Side-chain changes in a minibinder against a Nitrospira MpsC domain protein

The target was the Na+-translocating membrane potential-generating system MpsC domain-containing protein from Nitrospira, possibly a single domain of it.

Target sequence: MAQARNKADIEYAVMLAILNFHTEFMKSNYAHVRVQMSPDEIDVTLTRQGSVPAEMRLARSEEGCALLRQVHEAMFVSCEDILRERIEPVVERKVREMVTTLDPLSGQSRIAIRF

Starting minibinder sequence: MEEALKKLLKKFNPTYVDALFKIFETLEKILKEELGKDIEIEVDEDGTIYIDEDKELPISENDDPMKIALYIALKAEGYSIEEIEELLNDN

A model of the two together, with the target as the first chain:
Amino acid sequence: MAQARNKADIEYAVMLAILNFHTEFMKSNYAHVRVQMSPDEIDVTLTRQGSVPAEMRLARSEEGCALLRQVHEAMFVSCEDILRERIEPVVERKVREMVTTLDPLSGQSRIAIRF
Amino acid sequence: MEEALKKLLKKFNPTYVDALFKIFETLEKILKEELGKDIEIEVDEDGTIYIDEDKELPISENDDPMKIALYIALKAEGYSIEEIEELLNDN
């Protein structure tokens, strides 16, 4: 690369990759994507726009919450390699691990990208 | 489910199909273990979903896999089709 990238430029490029990934593969609408980069980790927070009544109904019980979390994880695992291939060139590092979580009550999800 | 998988892979995006089948496996496990519902989810070669041999809904590559999962979970809980459709609409 002829030019070095600063932290803000990398964070923005990661944000775009995450948005494109979710649109193409997770079919999700998020109102806000925040990317915070640290030396060994990128922390992505995704906030859904609005609420989905079905999710709120299922989230009334711990069993429903567990269902929502596990389905979210299964969807992510199915296309995780695609996201990895898009993130590694942007950050110019190998990704060791990616972990996603969903908070069913808020609809907020997180991705920890670890190097 | 192997024959349906082969035909679905010819018709639909492979990543979408993989996600769908992983979701089905997860749902069958969770519904049994967490909710005590022993159900069988099947999909035919045309992409129609069946729950315990009852026809439920066709799928499209544009369908949100999470909404499909929500439909199945609510159906297993005993909600009517009309209730499920209302609950699946975004606010």

All structures and binding effects described here came from computation rather than measurement.

The first round changed aspartate 18 to asparagine, in the binder's second helix, and the prediction was a large loss for binding. Asp18 had formed a hydrogen bond with the target's Ser78, whereas the variant could not be placed reliably on the target. Since the two side chains are similar in size, the carboxylate itself may have mattered.

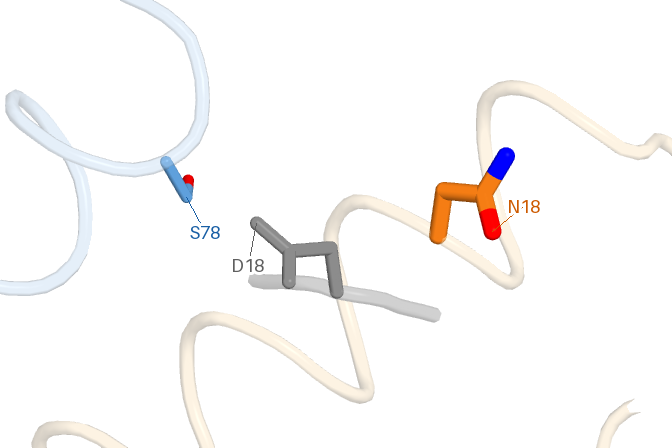
Aspartate 18 to asparagine beside Ser78, with the old side chain in gray, the new one in orange and target residues in blue. Here and below, any dashes link polar atoms that lie close in one sampled model; the discussion ignores those that don't recur across predictions.

With leucine 35 changed to tyrosine, binding was expected to be weaker than that of the parent sequence, the best design so far. Leu35, also in the second helix, had rested against the target's Glu63. Tyrosine found no consistent partner, and the binder's Glu34 lost touch with Glu63 too, suggesting that the ring fitted this edge poorly.

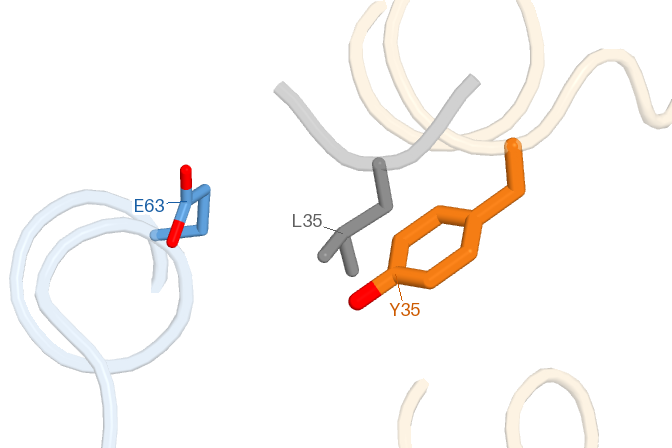
Leucine 35 to tyrosine, shown with the target's Glu63.

When alanine 69 was changed to valine, the modelled interaction suffered badly. This third-helix residue kept its contact with the target's Val71 and added Leu67, but the binder's Thr15 parted from the target's Cys79. The branched side chain probably crowded a space suited to a methyl group.

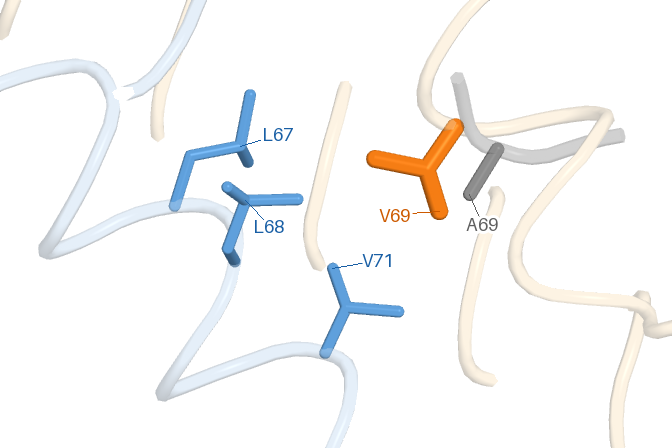
Alanine 69 to valine among the target's Leu67, Leu68 and Val71.

The binder was next altered by changing leucine 27 to glutamine, which greatly loosened its predicted grip. From the second helix, Leu27 had lain against the target's Leu67 and Val71, and the variant had no dependable binding orientation. A polar amide was presumably costly to bury against these hydrocarbon side chains.

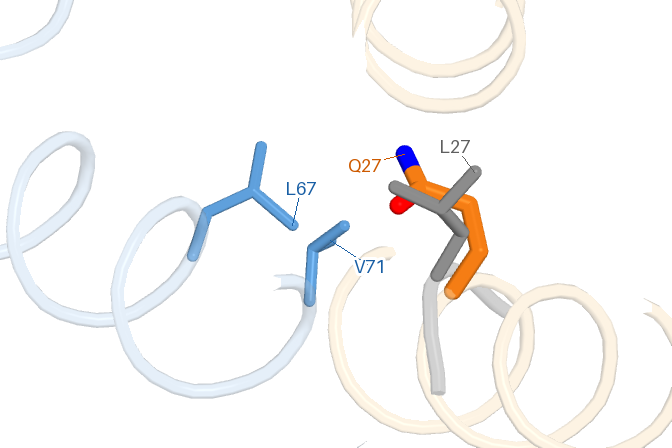
Leucine 27 to glutamine, facing the target's Leu67 and Val71.

For threonine 15 to glycine, the computed outlook was strongly negative. Thr15, in the second helix, had touched the target's Phe25, Cys79 and Ile82, and glycine held none of them steadily. Further along, the binder's Ile23, Leu27 and Glu34 each lost contact with a partner, although Thr26 gained the target's Ala74. Glycine likely both emptied a hydrophobic site and made the helix more flexible.

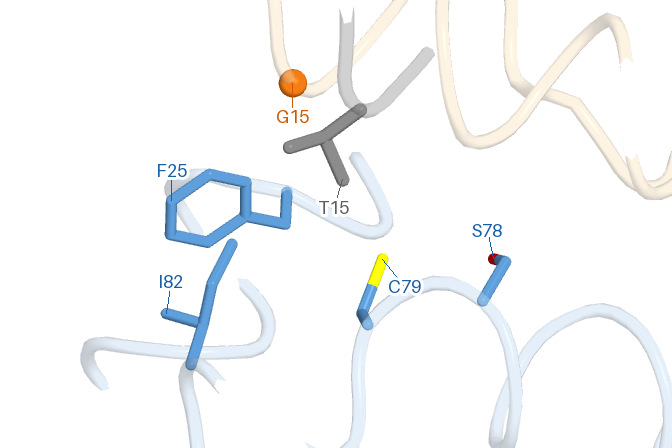
Threonine 15 to glycine, with the target's Phe25, Ser78, Cys79 and Ile82.

Changing aspartate 64 to leucine, in the loop before the third helix, amounted to a predicted loss for binding. Both residues lay against the target's Lys27, so the contacts did not explain the result. A negative charge may have been useful near that lysine, or the aspartate may have stabilized the start of the helix.

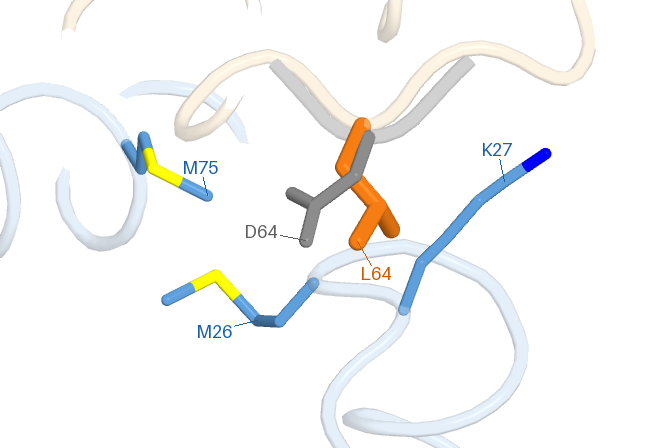
Aspartate 64 to leucine near the target's Met26, Lys27 and Met75.

The leucine 35 to histidine variant was expected to bind far more weakly than the parent sequence. Where leucine had met the target's Glu63, histidine left the whole binding arrangement uncertain. Together with the tyrosine result, this suggested that polar rings were poor substitutes for leucine here, despite the acidic neighbour.

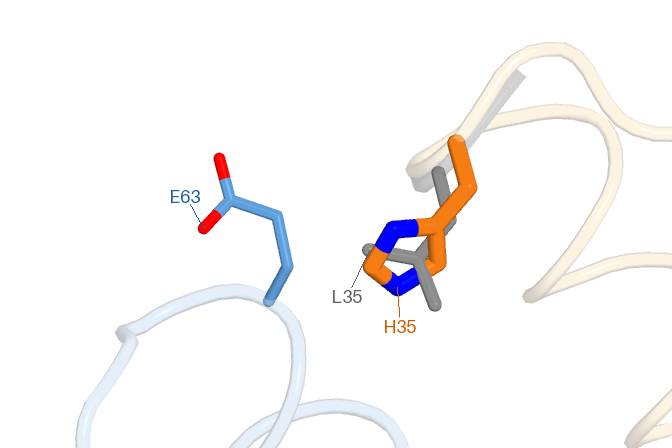
Leucine 35 to histidine beside the target's Glu63, with the variant overlaid on the parent's position.

One round combined lysine 22 to phenylalanine with leucine 88 to lysine, and the modelled interaction deteriorated sharply. Lys22 in the second helix had lain against the target's Ser78, while Leu88 in the fourth had only grazed its Ala54. No reliable complex emerged, and the effect could not be assigned to either change alone.

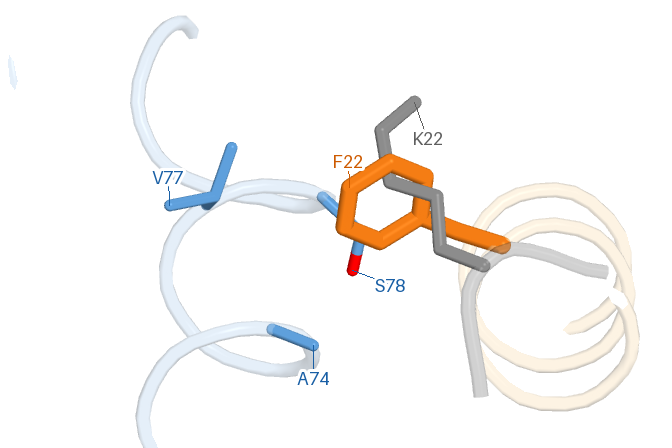
Lysine 22 to phenylalanine, with the target's Ala74, Val77 and Ser78.

Changing alanine 73 to methionine, in the third helix, left the predicted hold on the target much looser. Alanine had scarcely reached the target's Leu58 and Leu67, whereas methionine pressed against both and against Val71. As at position 69, added contact accompanied a poorer result, perhaps because the space was too tight for a larger residue.

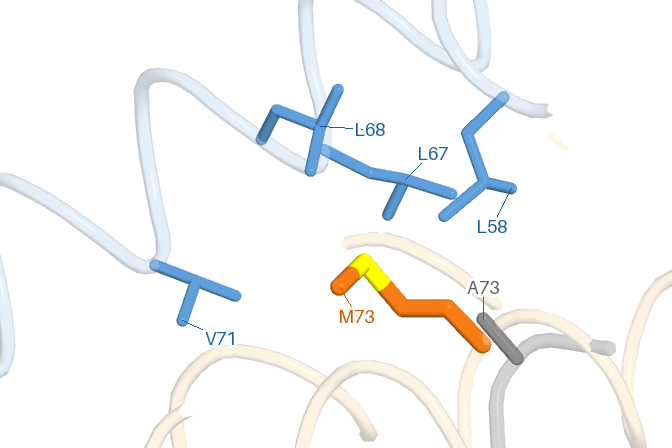
Alanine 73 to methionine among the target's Leu58, Leu67, Leu68 and Val71.

For isoleucine 30 to phenylalanine, in the second helix, the computed outlook was positive. Isoleucine had touched the target's Leu67 and Gln70; the ring kept Leu67 and exchanged Gln70 for Glu63 and Ala66. The binder's Lys22 also gained the target's Val77, while Glu34 lost Glu63. A broad, flat side chain appeared to cover this stretch of target helix better, and the variant became the parent sequence.

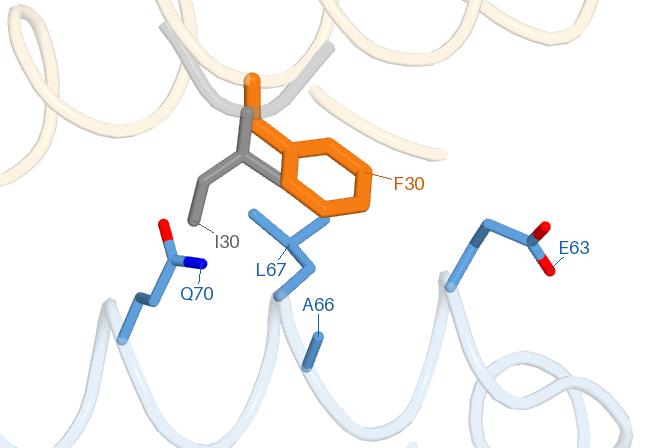
Isoleucine 30 to phenylalanine, with the target's Glu63, Ala66, Leu67 and Gln70.

Leucine 87 to valine, made together with aspartate 90 to phenylalanine, was predicted to be a large loss. Valine, in the fourth helix, still touched the target's Pro53 and Ala54 but lacked leucine's main-chain hydrogen bond to Ala54. In the following loop, Asp90 had brushed the target's Ser51 and Val52, while phenylalanine made no lasting contact. The binder's Tyr79 also lost its hydrogen bond to the target's Arg57. Either change could have been responsible.

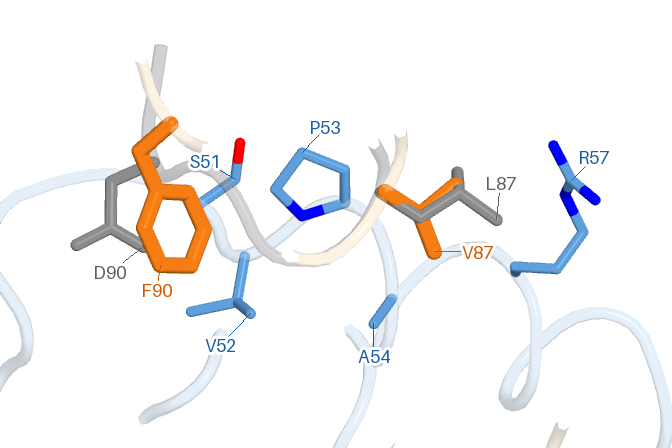
Leucine 87 to valine and aspartate 90 to phenylalanine, with the target's Ser51, Val52, Pro53, Ala54 and Arg57.

With leucine 87 changed to isoleucine alone, binding was expected to be much weaker than the parent's. Leucine's fit against the target's Pro53 and Ala54 gave way to a complex with no trustworthy arrangement. Isoleucine, like valine, branches next to the backbone, which may have disturbed the helix and its main-chain hydrogen bond to Ala54.

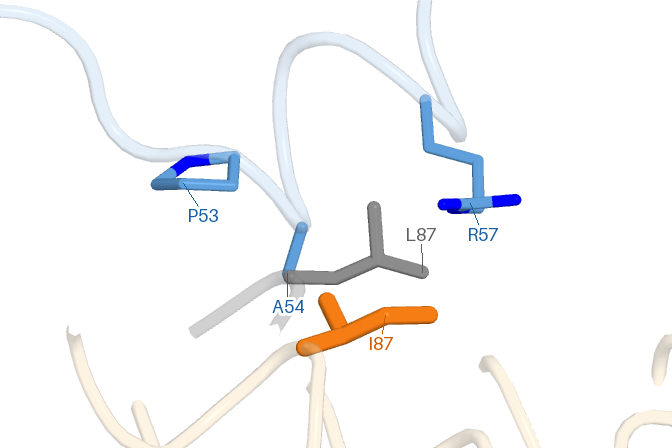
Leucine 87 to isoleucine near the target's Pro53, Ala54 and Arg57.

After leucine 27 was changed to isoleucine, the modelled interaction was essentially unaffected. Leucine had rested on the target's Leu67 in this parent, and isoleucine only skimmed Leu67 and Val71. Set beside the glutamine result, this implied that hydrophobic character mattered more here than exact shape. The parent sequence kept its leucine.

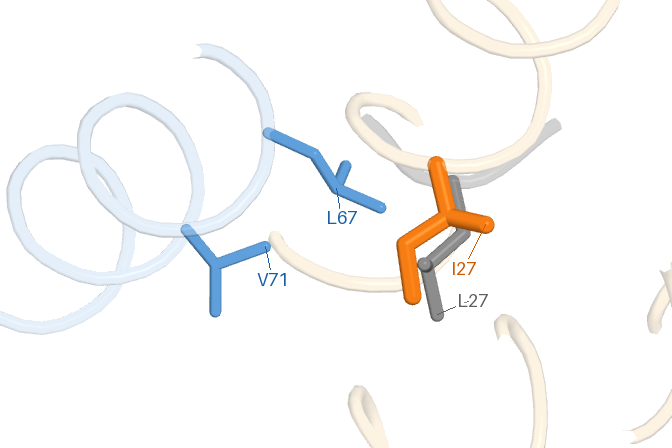
Leucine 27 to isoleucine, facing the target's Leu67 and Val71.

The binder was then altered by methionine 66 to glutamate and leucine 87 to tryptophan, and its predicted grip slackened. Met66, in the third helix, had contacted the target's Val71, His72 and Met75. Glutamate kept only Met75 and formed a salt bridge with the target's Arg48, but sat near the like-charged Glu55. Tryptophan retained the target's Pro53 and Ala54 and reached Arg57, yet lacked the main-chain bond to Ala54. The binder shifted, its second helix gaining contacts with the target's Ala74 and Gln70 while losing Cys79 and the hydrogen bonds to Ser78. The two changes could not be judged separately.

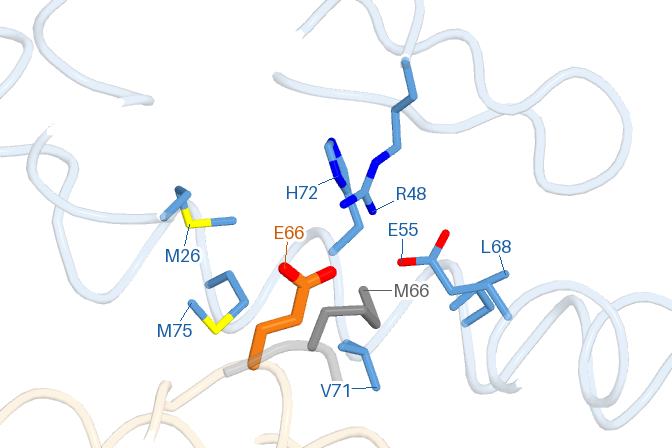
Methionine 66 to glutamate, with the target's Arg48, Glu55, Val71, His72 and Met75.

For aspartate 18 to threonine paired with phenylalanine 30 to lysine, the computed outlook was negative. Threonine touched the target's Ser78 without hydrogen bonding to it, and the main-chain bond from the binder's Ala19 to that serine also disappeared. Lysine met the target's Leu67 and Gln70 but gave up Glu63 and Ala66, forming no salt bridge. Other contacts rearranged, with the binder's Thr15 again leaving the target's Cys79. Both changes plausibly contributed, though neither was isolated.

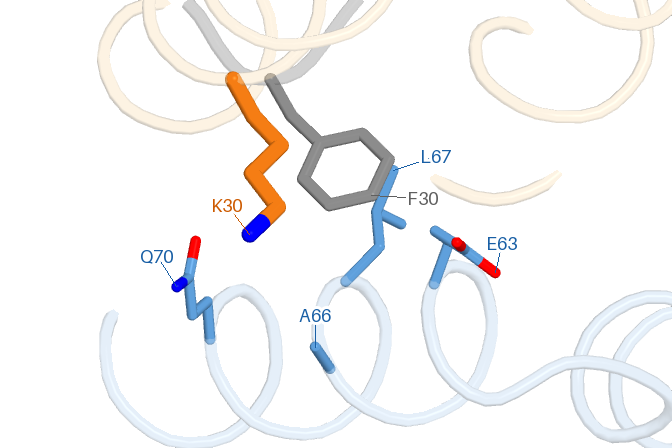
Phenylalanine 30 to lysine, with the target's Glu63, Ala66, Leu67 and Gln70.

Asparagine 13 to serine, together with leucine 70 to methionine, was a predicted gain for binding. Loop position 13 had no stable target contact with either residue. In the third helix, Met70 kept leucine's contacts with the target's Ala54 and Glu55 and extended to Leu58 and Leu68. The binder's Ala73 also settled against Leu58, and its Leu74 and Leu88 against Ala54. The flexible methionine may have filled this hydrophobic surface better, but a contribution from serine could not be excluded. Both changes were retained.

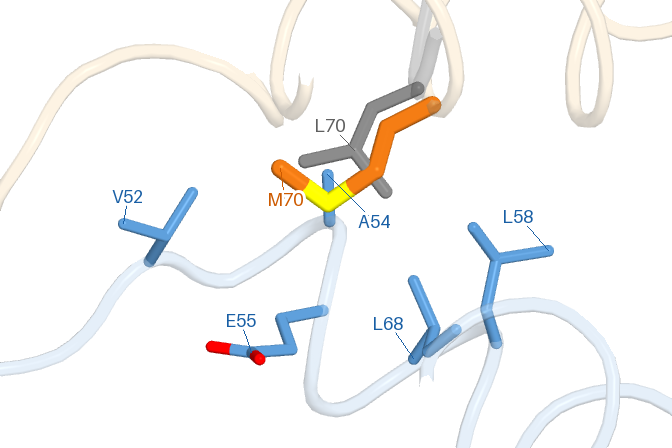
Leucine 70 to methionine among the target's Val52, Ala54, Glu55, Leu58 and Leu68.

That variant was the best overall, carrying Ser13, Phe30 and Met70. Its interface was modelled with confidence, and it was predicted to bind far better than the starting design.

Final sequence: MEEALKKLLKKFSPTYVDALFKIFETLEKFLKEELGKDIEIEVDEDGTIYIDEDKELPISENDDPMKIAMYIALKAEGYSIEEIEELLNDN

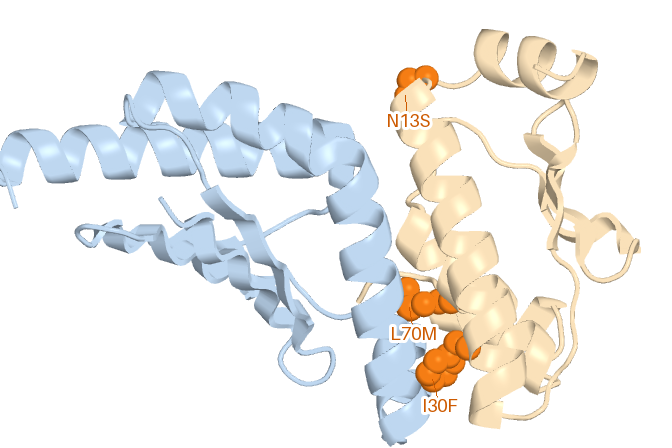
The final complex, with the target in pale blue, the binder in pale orange and side chains that differ from the start as orange spheres.

Overall, the predictions favored a closely fitted hydrophobic face against the target's Leu58, Leu67, Leu68, Val71 and Met75. On the binder, this meant an aliphatic residue at 27, phenylalanine at 30 and small alanines at 69 and 73. Ile23, Met66 and Met70 completed that face, although none was tested alone. Around it, the models preferred Thr15 against the target's Phe25 and Cys79, Asp18 hydrogen bonded to Ser78, Asp64 beside Lys27, and leucine at 35. The binder's Leu87 held the target's Pro53 and Ala54, supported by hydrogen bonds from Tyr79 to the target's Arg57 and from Asn91 to its Ser51. The predictions disfavored glycine at 15, loss of the carboxylate at 18 or 64, a polar residue at 27, polar rings at 35, branching next to the backbone at 87, and extra bulk at 69 or 73, even where that bulk added contacts.